Biochemist: Which surface does this minibinder cover? Its target is a response regulator receiver domain-containing protein from Sphingomonas.

Target sequence: MADTAAFILLVEDDPDISAITTIALHLDPGFTVTSMRTATDALQHLRLCPRPDLILVDNNLPDMEGVSLVNAIAALLEEPPPIAFITAAHRAADRQRFEAAGAAGVIAKPFDPIGLAAEVRALLSRAGAVHADRSTR

Starting binder: QKLTKKELKRVREEFEKTKSPAMRRLLAIAEEDEEEEEEDDSEEARRRRYKRYLLRRLFAAKLNDPEIARRMIEQASQLQ

Predicted starting complex, target first:
């Protein structure tokens, strides 16, 4: 496991869940977490600030469905970062739907707060391997 | 894993040293009585149970793993 610095954008409208998730992610000392409460705020952040290494989206945002947010980010950025969902909709058909929309991963609710950082690190490693292969060509 | 009231009090005492209002709020959520909420199936009640589940997992790990304890104390010192 690498402690490589990584910037995580968390999109979660509940401030308690946002704080809990941030504590869980910071069990990996290489993570820096920024959180936004709405899809609109997340999109504005992406327009104005450096690209995060991964976007982590809790479902049921007040202003946009999560799959719609994936599409909006793809329309906004030429090279969108990997996007993973934390969702109760974790059946095989639901996972396939998120992946078909372009999600890099799906984390079932309730997630394991002790293991969350490792799951996100694994998603980053997979995304990094794909991106690095592209770069060498 | 379930935490006893004594274990939760111990966690509270440790985090009170950091003087973090955010941690105080999260501790209060973790201490809520499960039995009264188990019969309520509303969205708000489900959300409260979800928060309590996550917090109790974190706090149990803190009590049993010195590295997790150190990281959680560092984060609490940075929270408002």
């Amino acid at each position: 496991m690498a402690d490589t610095a990584a910037f995580i954008l968390l999109v979660e409208d509940d401030p308690d869940i946002s704080a809990i998730t941030t504590i869980a992610l910071h069990l990996d000392p290489g993570f820096t977490v920024t959180s936004m409460r709405t899809a609109t705020d997340a999109l504005q952040h992406l327009r104005l600030c450096p690209r995060p290494d991964l976007i982590l989206v809790d479902n049921n945002l007040p202003d946009m469905e999560g799959v719609s947010l994936v599409n909006a980010i793809a329309a906004l950025l030429e090279e969108p970062p990997p996007i993973a969902f934390i969702t109760a909709a974790h059946r095989a058909a639901d996972r396939q739907r998120f992946e078909a929309a372009g999600a890099a991963g799906v984390i079932a609710k309730p997630f394991d707060p002790i293991g969350l950082a490792a799951e996100v690190r694994a998603l980053l490693s997979r995304a990094g391997a794909v991106h690095a292969d592209r770069s060498t060509r | 894993q379930k935490l006893t009231k004594k274990e939760l009090k111990r966690v509270r005492e440790e985090f009170e040293k950091t003087k973090s209002p955010a941690m105080r709020r999260l501790l209060a959520i973790a201490e809520e009585d499960e039995e009264e909420e188990e019969e309520d199936d509303s969205e708000e009640a489900r959300r409260r149970r979800y928060k309590r589940y996550l917090l109790r997992r974190l706090f149990a790990a803190k009590l049993n793993d010195p590295e997790i304890a150190r990281r959680m104390i560092e984060q609490a010192s940075q929270l408002q």

Structural biologist: It covers a helical face bearing the target's I17, I20 and I23, the acidic D14 and D16 beside it, and the loop from K109 to I114. Binder helices 2, 3 and 4 supply the contacts. All structures and outcomes here are computed, with no affinity measurements behind them.

Biochemist: What does the first step, R47Q/K51E, do to the binder?

Structural biologist: It is predicted to bind far more weakly, so the starting design remains the current lead. In helix 3, R47 rests against target I17 and K51 forms salt bridges with target D14 and D16; the mutant has no reliable placement. Glutamate may be repelled by those aspartates, though its effect isn't isolated.

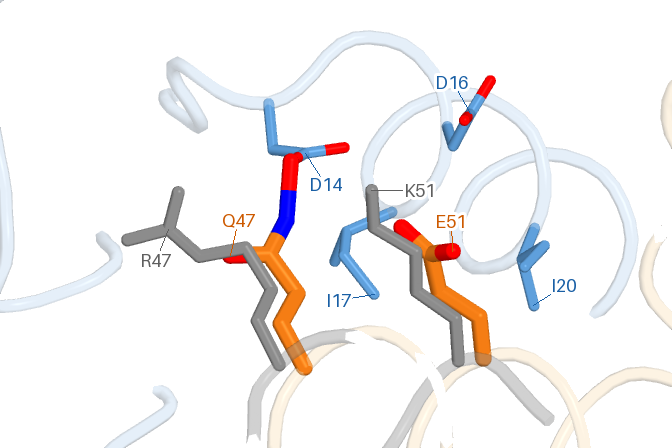
K51E/R47Q beside target D14, D16, I17 and I20, with old side chains gray, new ones orange and target residues blue. These views use one predicted model apiece and draw its polar contacts as dashes; the description keeps to bonds found in a majority of the models.

Biochemist: What about E13A/L27I?

Structural biologist: The modelled interface improves, and this becomes the current lead. Neither binder position, in helices 1 and 2 respectively, holds a lasting target contact before or after, so contacts don't explain the gain.

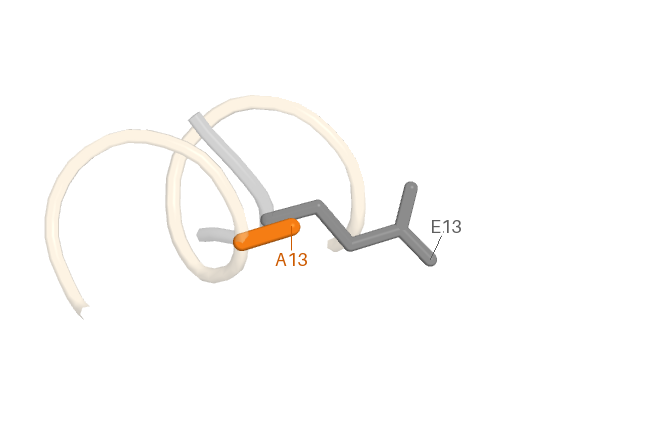
E13A, with no target residue near enough to draw.

Biochemist: And E16A/D65N?

Structural biologist: That pair is inferior by the score and is dropped. These sites, in helix 1 and a binder loop, don't consistently touch the target in either form, leaving the loss unexplained.

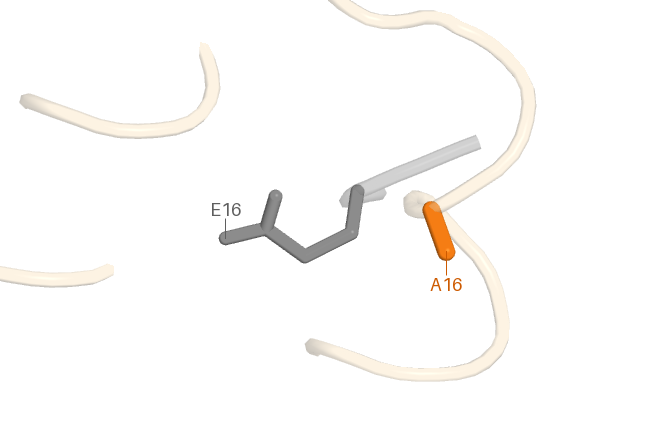
E16A, with no target residue within drawing range.

Biochemist: How does D33P/Q75S fare?

Structural biologist: Predicted binding is about the same, so the current lead stays. Loop position 33 remains out of steady contact. In helix 4, serine preserves glutamine's contact with target I23 and its hydrogen bond to target H26, while binder L79 gains contact with target A19.

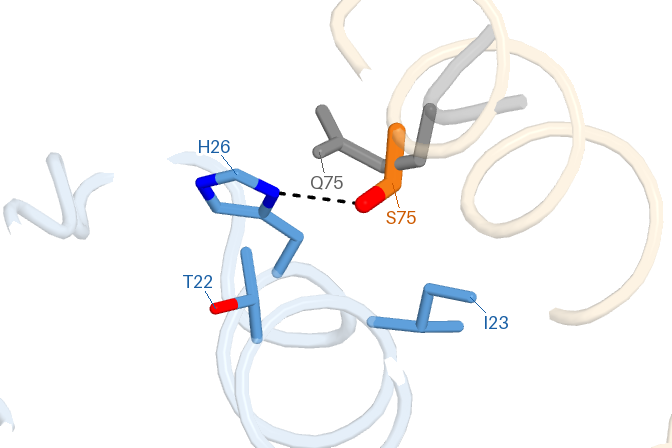
Q75S with target T22, I23 and H26.

Biochemist: What happens with R57M/R71I?

Structural biologist: The modelled interface holds level, and neither mutation is kept. M57 in helix 3 loses the salt bridge to target D112 but still meets P113. I71 in helix 4 stays against target L27, giving up a hydrogen bond to its backbone and contact with target P29. Those polar links appear dispensable.

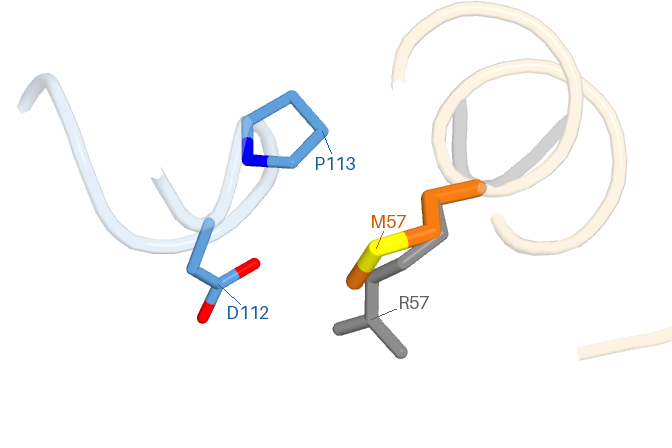
R57M with target D112 and P113.

Biochemist: And L26R/R47K?

Structural biologist: The modelled interface deteriorates sharply, and the pair is discarded. L26 in helix 2 lies against target D16 and I20, and in the current lead R47 pairs with target D14. The mutant finds no convincing binding position. Arginine may suit the nonpolar I20 poorly, or lysine may replace R47 badly.

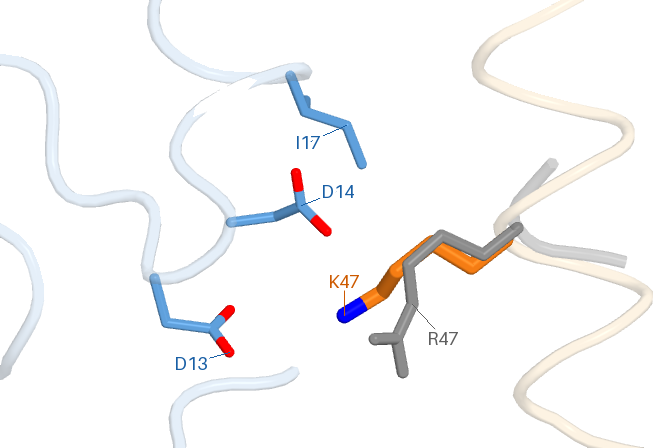
R47K with target D13, D14 and I17.

Biochemist: What comes of E43N/L58W?

Structural biologist: It is far inferior by the score and isn't retained. Both sit in helix 3. Position 43 loses only a glancing touch on target N60. Tryptophan meets target I23 and P113 just as leucine does, but binder K51 loses target I20, suggesting that the bulky ring disturbs how the helix sits.

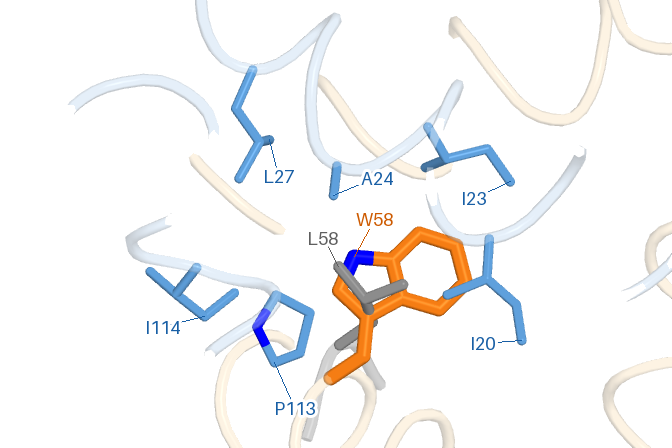
L58W among target I20, I23, L27 and P113.

Biochemist: How about K17G/K62F?

Structural biologist: This design is predicted to bind more tightly and takes over as the current lead. Position 17 in helix 1 and position 62 in helix 3 lack persistent target contacts, with old or new side chains, so the interface offers no direct explanation.

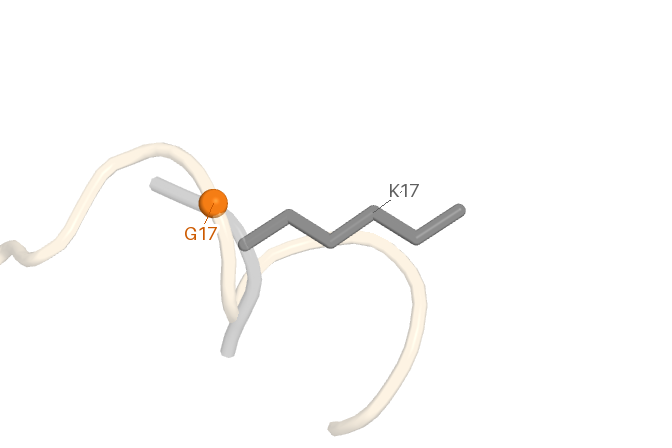
K17G, with no target residue close enough to show.

Biochemist: What does L54H/L58M do?

Structural biologist: The modelled interface deteriorates, so both leucines stay. H54 in helix 3 retains target I20, F111 and P113, adding P110 and a hydrogen bond to the F111 backbone. M58 still meets target I23 and P113, but binder L26 loses target I20. The hydrogen bond may not repay putting a polar ring in a hydrophobic patch.

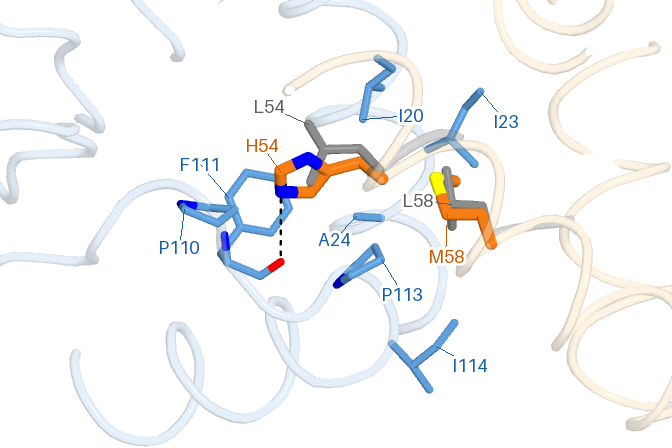
L54H/L58M with target I20, I23, P110, F111 and P113.

Biochemist: And M23D/L54H?

Structural biologist: It is predicted to bind much more weakly and is set aside. Histidine makes the same added contacts, and binder L26 again loses target I20, although binder R71 gains a hydrogen bond to the target's L27 backbone. Position 23 in helix 2 only grazes target I23 either way, but a charge there may add a penalty. Histidine is the shared suspect, without being isolated.

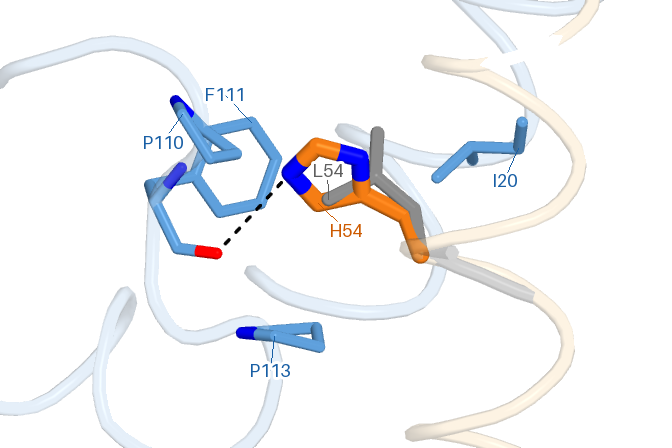
L54H with target I20, P110, F111 and P113.

Biochemist: Where does L58K/R71Q land?

Structural biologist: It is greatly inferior by the score, so the current lead stands. L58 nestles against target I23 and P113, and R71 against target L27 and P29; the mutant cannot be placed with confidence. Burying lysine's charge is a plausible cause, particularly since isoleucine is tolerated at 71 in another pair.

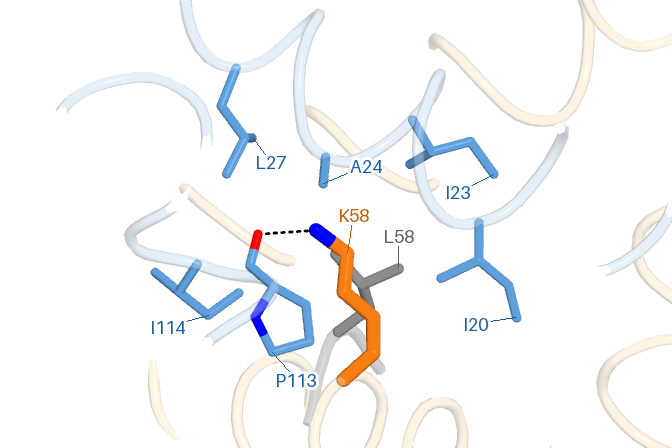
L58K among target I20, I23, L27 and P113.

Biochemist: What about K51M/Q80N?

Structural biologist: Predicted binding hardly changes, and the pair isn't adopted. Methionine keeps lysine's contacts with target D16, I17 and I20 without the salt bridges to D14 and D16, so the positive charge seems optional. The binder's terminal position 80 has no stable target partner in either version.

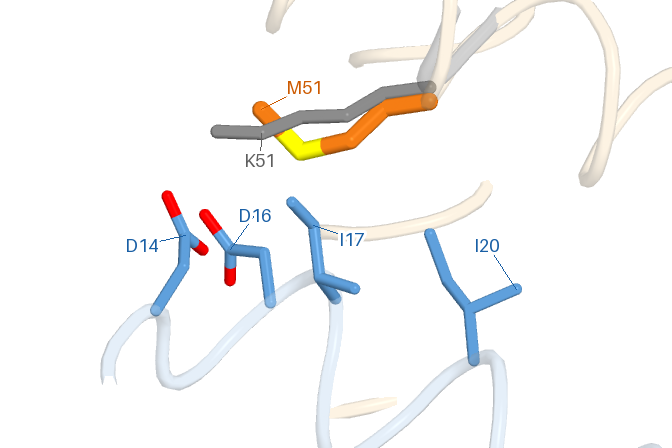
K51M with target D14, D16, I17 and I20.

Biochemist: And E39G/K51A?

Structural biologist: It is roughly equal by the score, leaving the current lead in place. Alanine loses the salt bridges and merely brushes target I17 and I20, while loop position 39 stays uninvolved. Binder R47 gains a salt bridge to target D13, and binder L26 reaches target A19, which may compensate.

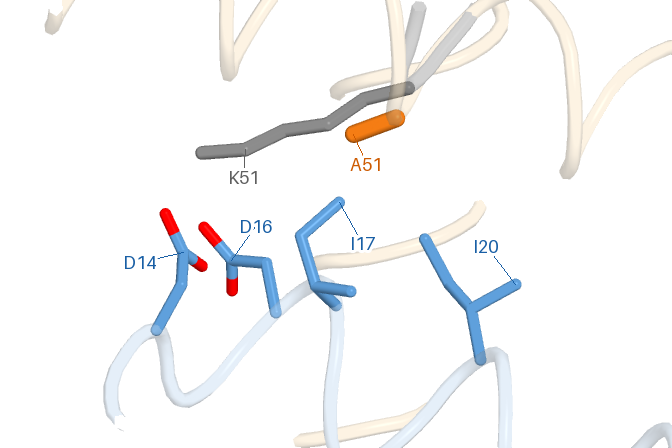
K51A with target D14, D16, I17 and I20.

Biochemist: How does L55Y/L58V turn out?

Structural biologist: The modelled interface deteriorates severely, and neither mutation survives. In helix 3, L55 sits against target I20, which tyrosine only skims. V58 keeps target P113 but loses I23, and binder K51 loses target I20. Valine may be too short or tyrosine too bulky; this step can't separate them.

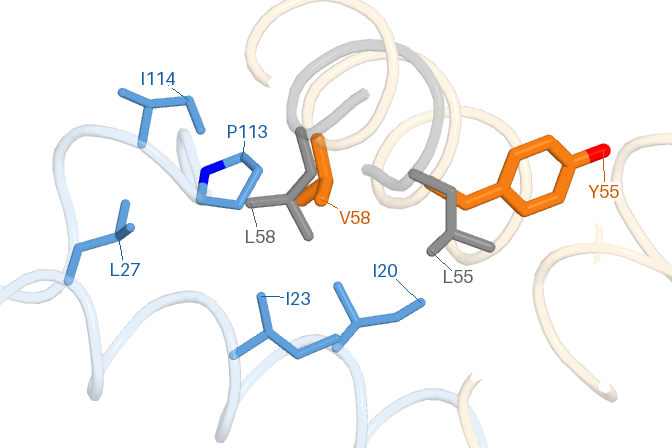
L58V/L55Y with target I20, I23, L27 and P113.

Biochemist: What follows from Q75S/S77R?

Structural biologist: The design is superior by the score and becomes the current lead. Serine keeps the hydrogen bond to target H26 and adds contact with I23, while position 77, also in helix 4, still has no regular partner. Binder M23 now settles against target I23, and binder R71 hydrogen-bonds to the target's L27 backbone. A smaller side chain may let the helix approach more closely, but Q75S is neutral alongside D33P in an earlier design, so it can't take sole credit.

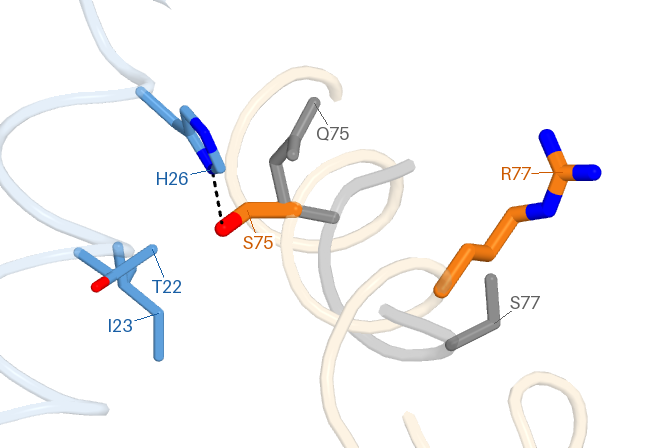
Q75S/S77R with target T22, I23 and H26.

Biochemist: And K51H/M72L?

Structural biologist: That variant is predicted to bind more weakly and is left behind. Histidine retains target I17 and I20 but loses D14 and D16. In helix 4, L72 keeps target I23 and adds L27. Meanwhile binder R47 loses target I17, and binder L79 loses target A19. Since methionine and alanine are tolerated at 51, altered packing is a likelier cause than the missing salt bridges.

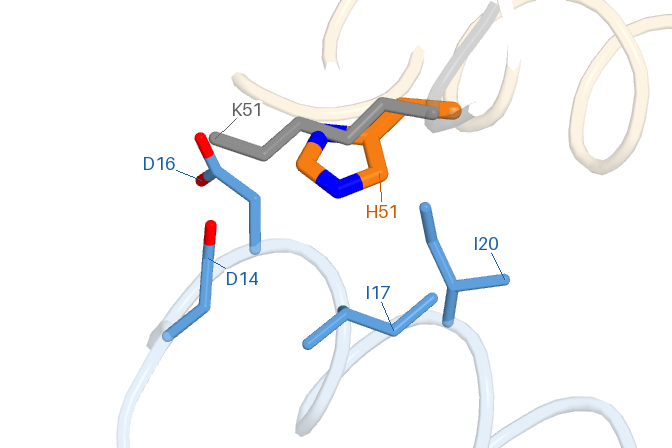
K51H with target D14, D16, I17 and I20.

Biochemist: What does Y53Q/Q78G give?

Structural biologist: Predicted binding is essentially unchanged, and the current lead is kept. Glutamine in helix 3 meets target P110 as tyrosine does, and position 78 in helix 4 loses a faint touch on target H26. Binder L54 loses target P113 and binder R57 its salt bridge to target D112, with no evident net cost.

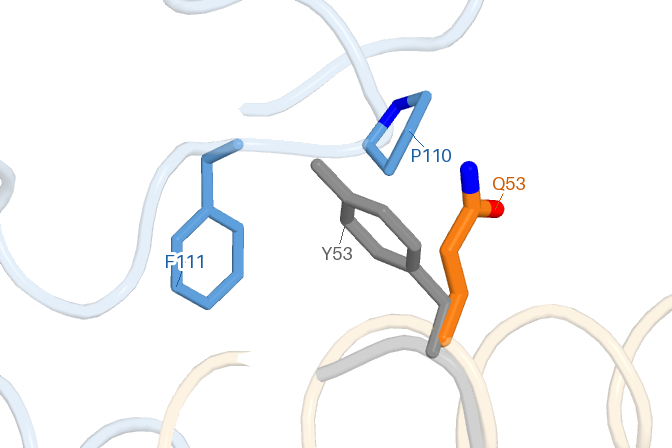
Y53Q with target P110 and F111.

Biochemist: Which design is best overall?

Structural biologist: The one carrying E13A/K17G/L27I/K62F/Q75S/S77R. It is far superior to the start by the score, and its interface is predicted with confidence.

Final binder: QKLTKKELKRVRAEFEGTKSPAMRRLIAIAEEDEEEEEEDDSEEARRRRYKRYLLRRLFAAFLNDPEIARRMIESARQLQ

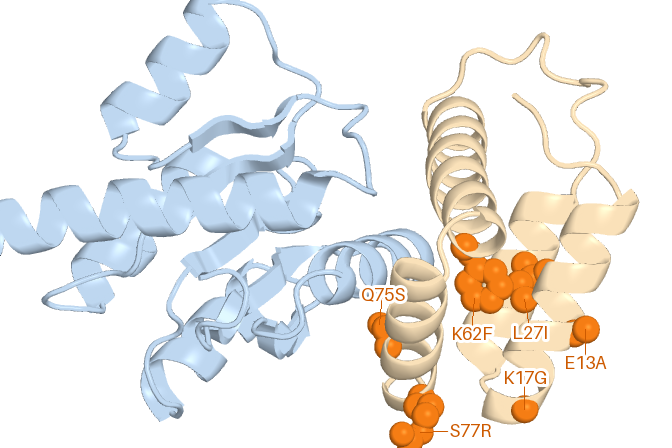
The whole final complex, with the target pale blue, the binder pale orange and side chains that differ from the start as orange spheres.

Biochemist: So what does this target want from a binder?

Structural biologist: The predictions favor a hydrophobic core of binder leucines 26, 54, 55 and 58 over target I20, I23, F111 and P113. Every step replacing one of them loses ground, although always with a second mutation present. Binder Y50 spans target I17, K109 and P110, while binder M23, M72 and L79 gather around target I23.

At the edges, binder R25, R47 and K51 face target D14 and D16, and position 75 suits a polar side chain that hydrogen-bonds to target H26. The salt bridges from binder 51 and 57 look replaceable by nonpolar contact. Positions outside the interface deserve attention too, since among the retained mutations only Q75S steadily touches the target.

The predictions argue against a negative charge facing the target's aspartates, charged or polar replacements for the core leucines, and much larger or smaller side chains at binder position 58.